The target was an Hpt domain-containing protein from Nitrospirota.

Target sequence: MDKTMVLELPEALSRADGDQDFVLTLAELFLQESQKGAEAIRAALDRQDGAGLAAAAHKLKGSAMELCLPRLFESVKRLEELARRGELGEASSACADVEARLAEAHAALRDLIAGGFPS

Starting nanobody, numbered sequentially along the chain: DVQLVESGGGLVQPGGSLRLSCAASGFTSSIAAMGWFRQAPGKEREFIGAIRWLTGRIYYAVSEKGRFTISRDNSKNTLYLQMNSLRPEDTAVYYCAAPSKLLIRVRERDSYSYWGQGTLVTVSS

This is the structural model for those sequences.
């Protein structure tokens, strides 16, 4: 898997006007908050709360878009759409995909924080 | 609703100073950034500088070297522009602006969704 497909770092940096410290700050914030988002998604699915699931997915989708995480964004967008349509039978598989994409996003962001920006 | 209110404009002689303020209210989440633009008659709005609220980092237009200083009062959600050594070509309406998103290009006018009504600065003898 090409890690540039997980985090579009050149685009994130361009949107930050070249400010690497700002991108790192957003990465840290995402690491702190996105796990809570995933837990809210799982909890809403477990209680078959379609509206709650859509709301929790929408919030995580926004965070993924803002930090240029396209694979996570697409997985959460699909989960949100299923939740809005009441298609909770497919939502279990979509939620697992979100969790997998979140884990790969976390790994990429931790690598960035630890290793800094490529030259 | 989001509101940005500029104040501090007026008439000043060349070489003088003015301090502009912009009070922000109505944000449902943290302010992402705030910036200053200006528009002289017959010209497009021109970026002066901005601050990313989360980090406090300040960005200036390349053309504004050393005469203008941006600062903020985080407790009052207020942005300031200190303008020194003013010249007639600084005559313009000065606007405060804010985006609706965190990760935006602060120097680009199109990044900004909320705009104040502007405050007129006139530099004349």
């Amino acid at each position: 898997m090409d890690k540039t497909m997980v985090l579009e770092l050149p685009e994130a940096l361009s949107r930050a006007d070249g400010d690497q410290d700002f991108v790192l700050t957003l990465a840290e914030l995402f690491l702190q908050e996105s796990q809570k988002g995933a837990e809210a998604i799982r909890a809403a699915l477990d209680r078959q709360d379609g509206a709650g699931l859509a709301a929790a997915a929408h919030k995580l989708k926004g965070s993924a878009m803002e930090l240029c995480l396209p694979r996570l964004f697409e997985s959460v967008k699909r989960l949100e759409e299923l939740a809005r349509r009441g298609e909770l039978g497919e939502a279990s598989s979509a939620c697992a995909d979100v969790e997998a994409r979140l884990a790969e996003a976390h790994a990429a962001l931790r690598d960035l924080i630890a290793g800094g920006f490529p030259s | 609703d989001v509101q940005l209110v500029e104040s501090g404009g007026g008439l000043v002689q060349p070489g003088g100073s003015l301090r502009l303020s912009c009070a922000a209210s109505g944000f449902t989440s943290s302010i992402a950034a705030m910036g200053w633009f200006r528009q002289a008659p017959g010209k497009e709005r021109e970026f002066i500088g901005a601050i990313r609220w989360l980090t406090g980092r300040i960005y200036y237009a390349v053309s504004e070297k050393g005469r203008f200083t941006i600062s903020r009062d985080n407790s009052k959600n207020t942005l300031y522009l200190q303008m020194n050594s003013l010249r007639p070509e600084d005559t313009a309406v000065y606007y405060c602006a804010a985006p609706s998103k965190l990760l935006i290009r602060v120097r680009e006018r199109d990044s900004y969704s909320y705009w104040g009504q502007g405050t007129l600065v006139t530099v004349s003898s």

All structures and effects on binding came from comparing computed predictions, and none was measured.

## Mutant 1: Arg52 and Arg105

Applied to the starting nanobody, our initial reference, phenylalanine in place of Arg52 (CDR2) and lysine in place of Arg105 (CDR3) were predicted to disfavor binding. Neither protein could be placed reliably on the target, so contacts offered no explanation. The pair was dropped.

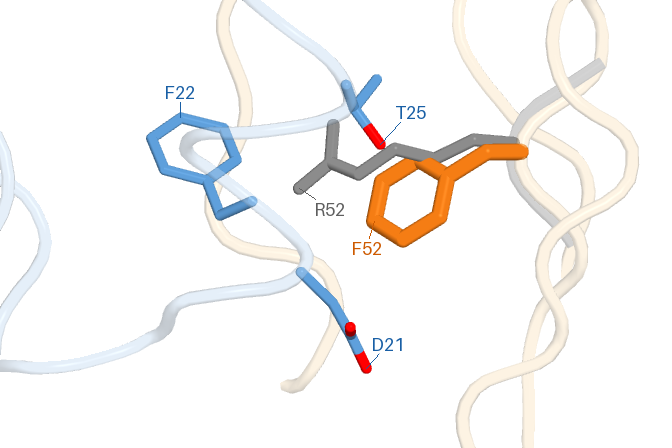
Phenylalanine (orange) in place of Arg52 (gray) near target Asp21, Phe22 and Thr25 (blue), with the old binder overlaid on the new pose. Only one of the repeated predictions is pictured each time, with dashes for its possible hydrogen bonds; a bond that most other predictions lack is treated as absent in the text.

## Mutant 2: Arg52 and Leu54

Glutamine in place of Arg52 with glycine in place of Leu54, both in CDR2, seemed to hurt binding in the model and was set aside. The loop lost a charge and a hydrophobic side chain, but with both poses uncertain, I could blame neither.

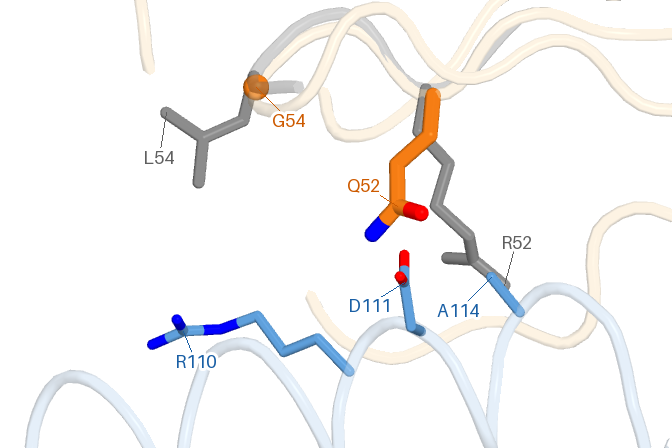
Glutamine and glycine in place of Arg52 and Leu54 near target Arg110, Asp111 and Ala114, with the old binder overlaid on the new pose.

## Mutant 3: Arg105

Within CDR3, aspartate in place of Arg105 decreased predicted affinity, so arginine stayed. The charge reversal may have been responsible, though there was no trustworthy pose to check.

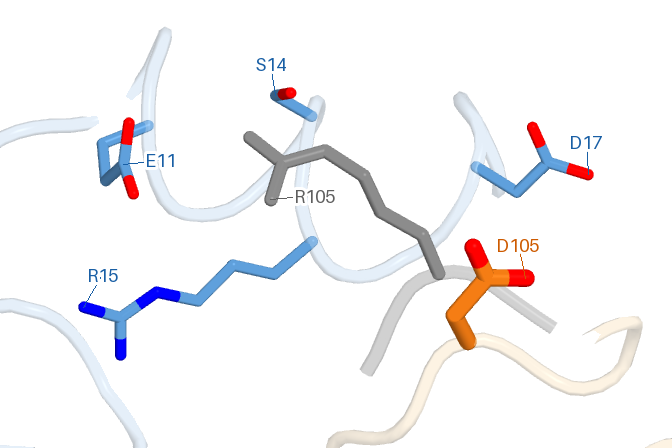
Aspartate in place of Arg105 near target Glu11, Ser14, Arg15 and Asp17.

## Mutant 4: Arg57 and Leu103

For tyrosine in place of Arg57 (CDR2) with glutamine in place of Leu103 (CDR3), computed binding was down, and the reference stood. The docking remained unresolved, and the two effects could not be separated.

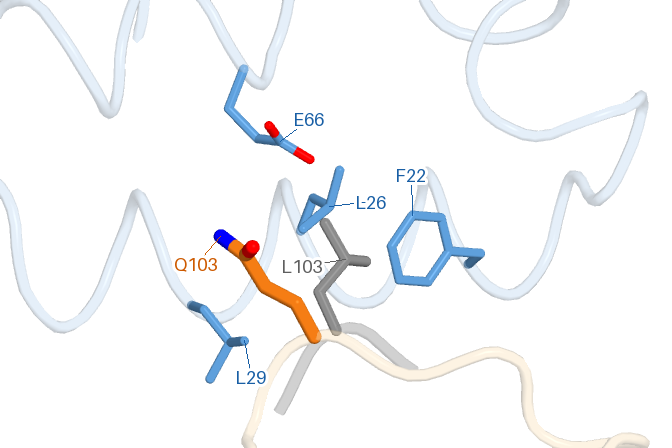
Glutamine in place of Leu103 near target Phe22, Leu26, Leu29 and Glu66, with the old binder overlaid on the new pose.

## Mutant 5: Arg107

Applied to the reference, lysine in place of Arg107 in CDR3 was predicted to be binding-neutral and was not kept. Preserving the positive charge may have sufficed, but the geometry was too uncertain to say.

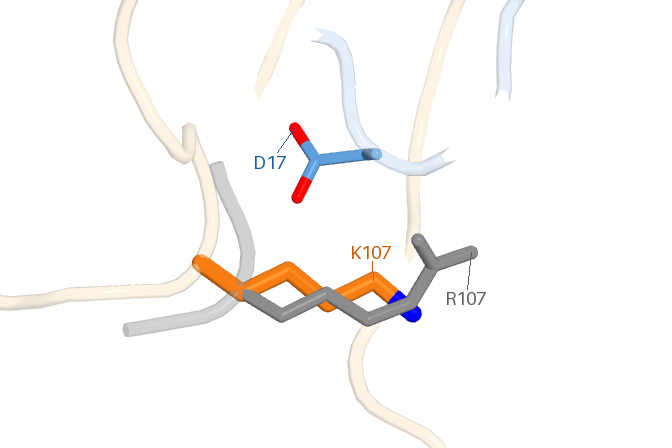
Lysine in place of Arg107 near target Asp17.

## Mutant 6: Leu102

Asparagine in place of Leu102 in CDR3 seemed to hurt modelled binding, and leucine stayed. A short polar amide apparently suited this position less well, although no dependable pose showed why.

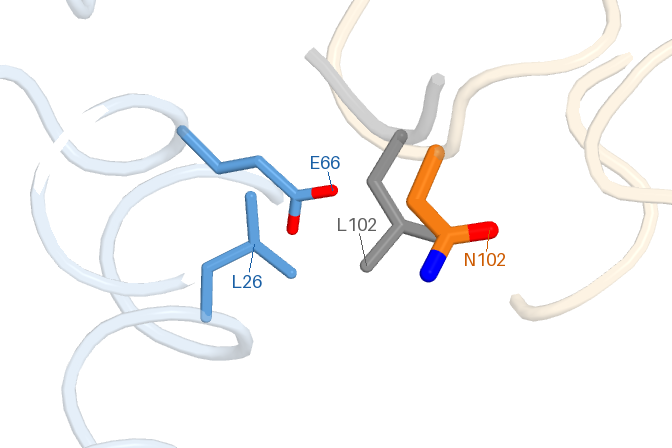
Asparagine in place of Leu102 near target Leu26 and Glu66.

## Mutant 7: Ile104

Within CDR3, valine in place of Ile104 increased predicted affinity, and this mutant became the reference. The nanobody now had a credible pose, yet Val104 only grazed target Arg15 and Asp17, too lightly to explain the gain. Valine keeps the beta branch and is one carbon smaller, so perhaps it let the loop settle more easily.

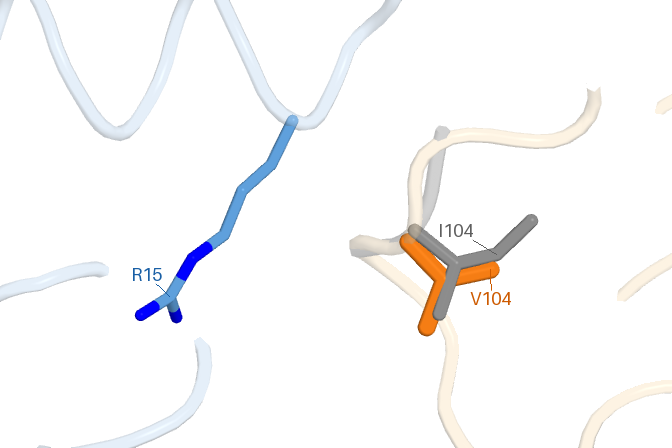
Valine in place of Ile104 near target Arg15.

## Mutant 8: Lys101

For phenylalanine in place of Lys101 in CDR3, predicted binding was flat. Lysine had brushed target Glu66, whereas the ring lay against both Met65 and Glu66. That extra packing brought no evident benefit here, and the reference was unchanged.

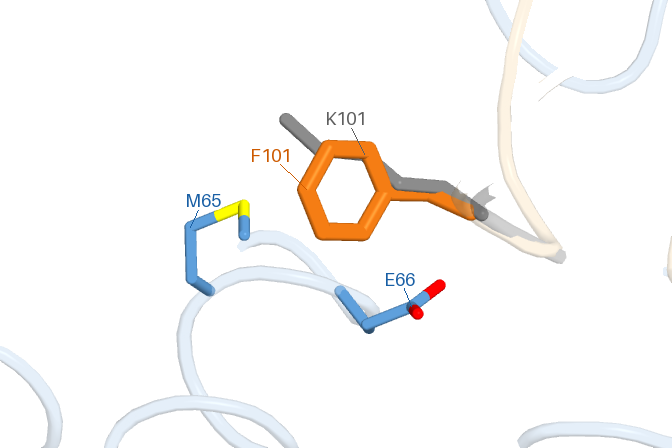
Phenylalanine in place of Lys101 near target Met65 and Glu66.

## Mutant 9: Tyr59 and Leu102

Applied together, histidine in place of Tyr59 (CDR2) and arginine in place of Leu102 (CDR3) were predicted to favor binding, and both entered the reference.

Tyr59 had rested against target Asp17 and Asp19, hydrogen bonding to the latter, while His59 directed both its packing and its hydrogen bond to Asp17. Arg102 preserved leucine's contact with target Leu26 and its backbone hydrogen bond to Glu66, and added a salt bridge to that glutamate. Arginine's aliphatic stem and charged tip plausibly suited this mixed hydrophobic and acidic surface, but neither mutation was tested alone. The gain came despite binder Arg52 losing its salt bridge to target Asp17.

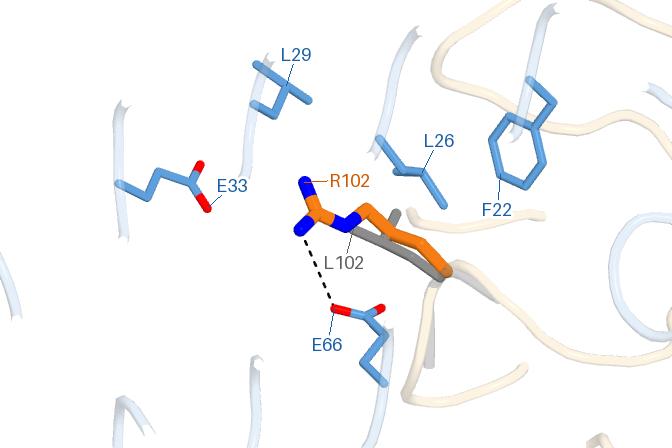
Arginine in place of Leu102 near target Phe22, Leu26, Leu29, Glu33 and Glu66.

## Mutant 10: Leu103

Glycine in place of Leu103 seemed not to matter for computed binding and was not carried forward. Leucine had nestled among target Ala12, Arg15, Ala16, Phe22, Leu26, Glu66 and Leu67, all on helices, whereas glycine offered only a backbone hydrogen bond to Arg15.

CDR2 may have compensated. Binder Leu54 gained packing against target Leu26, and binder Thr55 against target Thr25, although binder Arg52 lost touch with target Ala16.

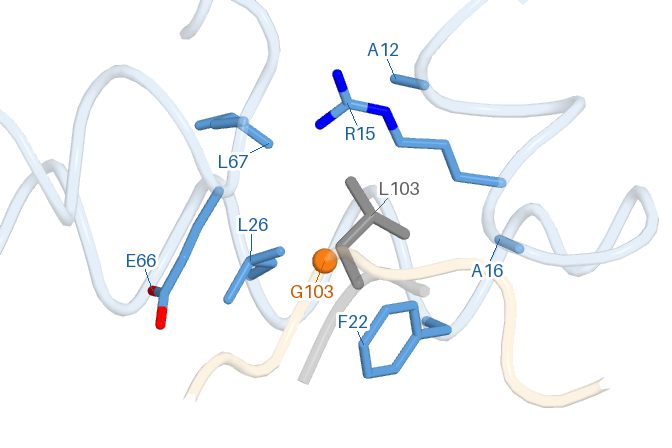
Glycine in place of Leu103 among target Ala12, Arg15, Ala16, Phe22, Leu26, Glu66 and Leu67.

## Mutant 11: Arg57 and Leu103

Within the binder, glutamate in place of Arg57 with tryptophan in place of Leu103 sharply decreased predicted affinity. The mutant had no reliable pose and was discarded. Arg57 had lightly touched target Asp19, so glutamate may have been repelled, while tryptophan may have overfilled the leucine's pocket. Either or both could account for the loss.

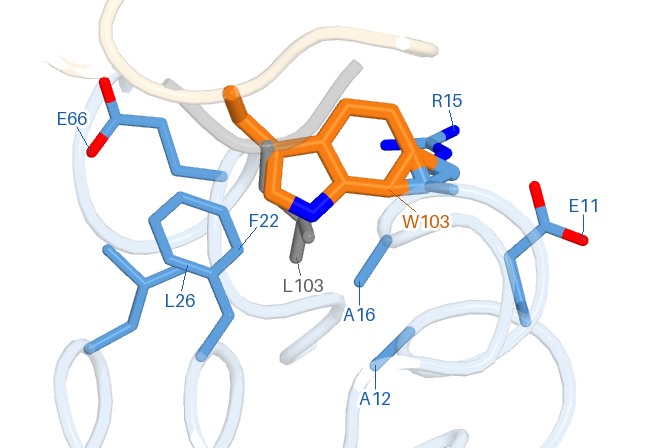
Tryptophan in place of Leu103 near target Ala12, Arg15, Ala16, Phe22 and Leu26.

## Mutant 12: Lys101

For phenylalanine in place of Lys101, now alongside His59 and Arg102, predicted binding was up, and the mutant became the reference. Lysine had packed against target Met65 alone, while the ring covered Gly62, Met65 and Glu66. A helical glycine leaves a shallow hollow that can accommodate a flat ring. Binder Arg52 also recovered its salt bridge to target Asp17 and gave up its contact with Ala16.

The same mutation had been neutral in mutant 8, so its value apparently depended on context, perhaps on how neighboring Arg102 held the loop.

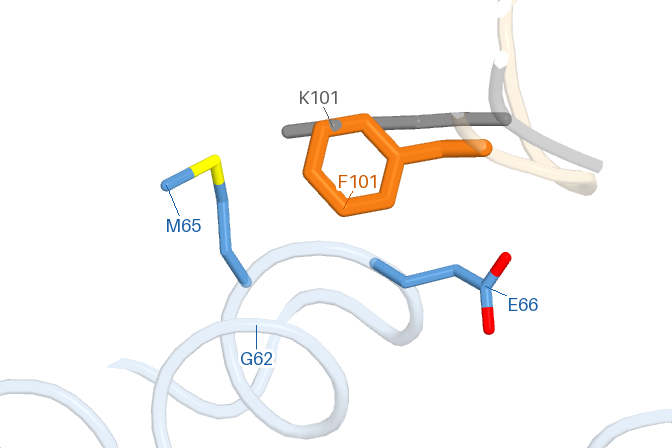
Phenylalanine in place of Lys101 near target Gly62, Met65 and Glu66.

## Mutant 13: Phe101 and Arg102

Applied to this reference, histidine in place of Phe101 and leucine in place of Arg102 disfavored binding in the prediction, and neither was kept. Histidine packed against and hydrogen bonded to target Glu66 but left Gly62 and Met65 uncovered. Leucine retained only the contact with target Leu26, losing arginine's salt bridges to Glu33 and Glu66 along with its packing and backbone hydrogen bond at Glu66. Both mutations could have contributed.

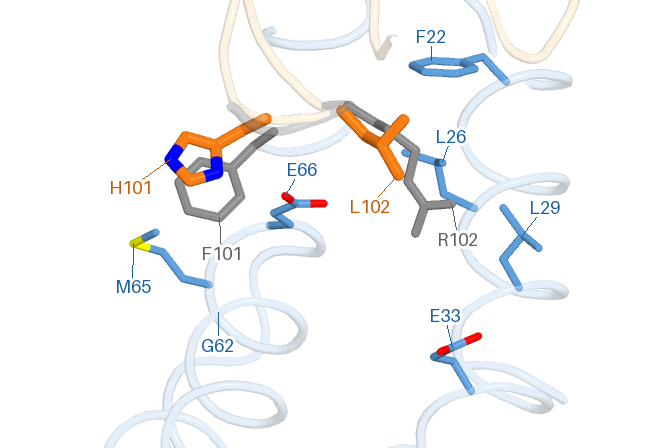
Histidine and leucine in place of Phe101 and Arg102 near target Leu26, Glu33, Gly62, Met65 and Glu66.

## Mutant 14: Arg52 and His59

Isoleucine in place of Arg52 with asparagine in place of His59 seemed to hurt modelled binding badly, so the reference stood. Arg52 had formed a salt bridge with target Asp17, hydrogen bonded to the backbone of Arg15 and leaned on Phe22. His59 had also held Asp17. The mutant could not be placed with confidence, and I suspect that replacing both residues undid CDR2's grip on that target loop.

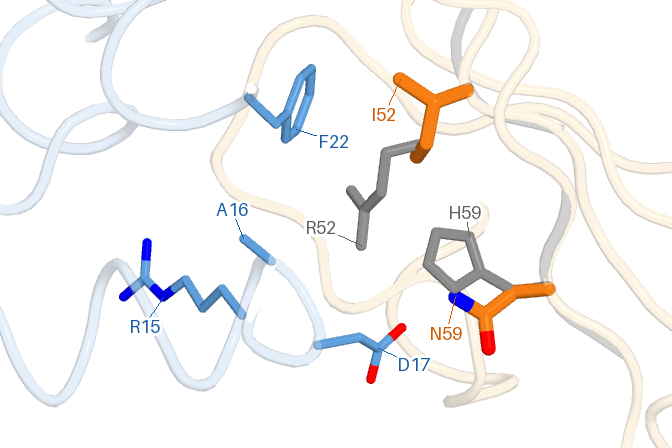
Isoleucine and asparagine in place of Arg52 and His59, overlaid on the reference pose near target Arg15, Ala16, Asp17 and Phe22.

## Mutant 15: Arg105

Within CDR3, leucine in place of Arg105 greatly decreased predicted affinity and was rejected. Leucine still packed against target Arg15 and removed a close approach of like charges, but it lost the salt bridge to target Glu11 and the hydrogen bond to Ser14. Binder Leu54 also came away from target Leu29. Arginine's polar contacts probably outweighed the repulsion, consistent with the earlier loss on introducing aspartate.

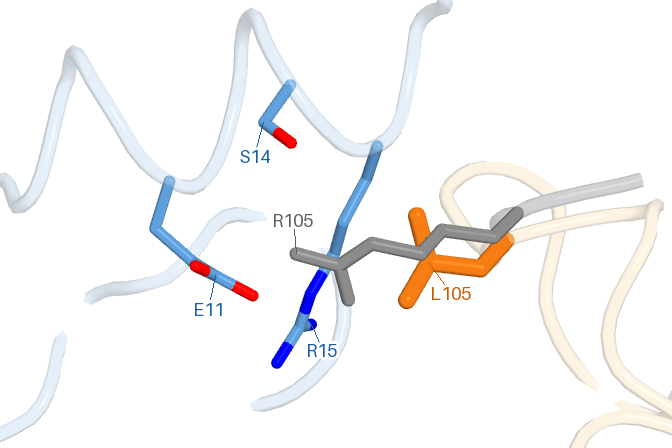
Leucine in place of Arg105 near target Glu11, Ser14 and Arg15.

## What the predictions favored

Mutant 12 ranked best overall, with a confident interface and far better predicted binding than the start, from which it differed by His59, Phe101, Arg102 and Val104.

Final sequence: DVQLVESGGGLVQPGGSLRLSCAASGFTSSIAAMGWFRQAPGKEREFIGAIRWLTGRIHYAVSEKGRFTISRDNSKNTLYLQMNSLRPEDTAVYYCAAPSFRLVRVRERDSYSYWGQGTLVTVSS

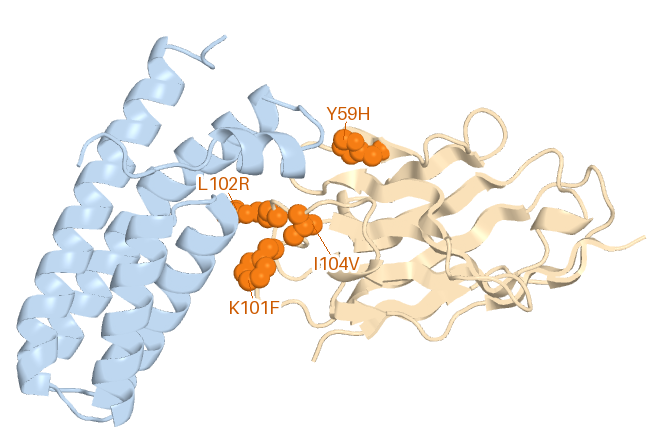
The final complex, with the target pale blue, the binder pale orange and the side chains that differ from the start as orange spheres.

The predictions favored long basic side chains meeting the acids around the target's hydrophobic patch. In CDR3, Arg105 paired with target Glu11, and Arg102 lay against target Leu26 while reaching Glu33 and Glu66. Binder Arg52, His59 and Arg107 converged on target Asp17, and binder Arg57 paired with target Asp19. Single mutations supported Arg105 most clearly, while lysine was tolerated at 107 in the starting design.

For packing, the models preferred valine at binder position 104 and, once His59 and Arg102 were present, phenylalanine at 101. Binder Leu54 and Thr55 covered target Leu29 and Phe22, respectively, and Leu103 filled the pocket between helices, though glycine there did about as well.

The predictions argued against aspartate or leucine at binder position 105, asparagine at 102, and replacing Arg52 and His59 together. An acid at 57 and a bulky ring at 103 also looked risky, although they were tested only as a pair.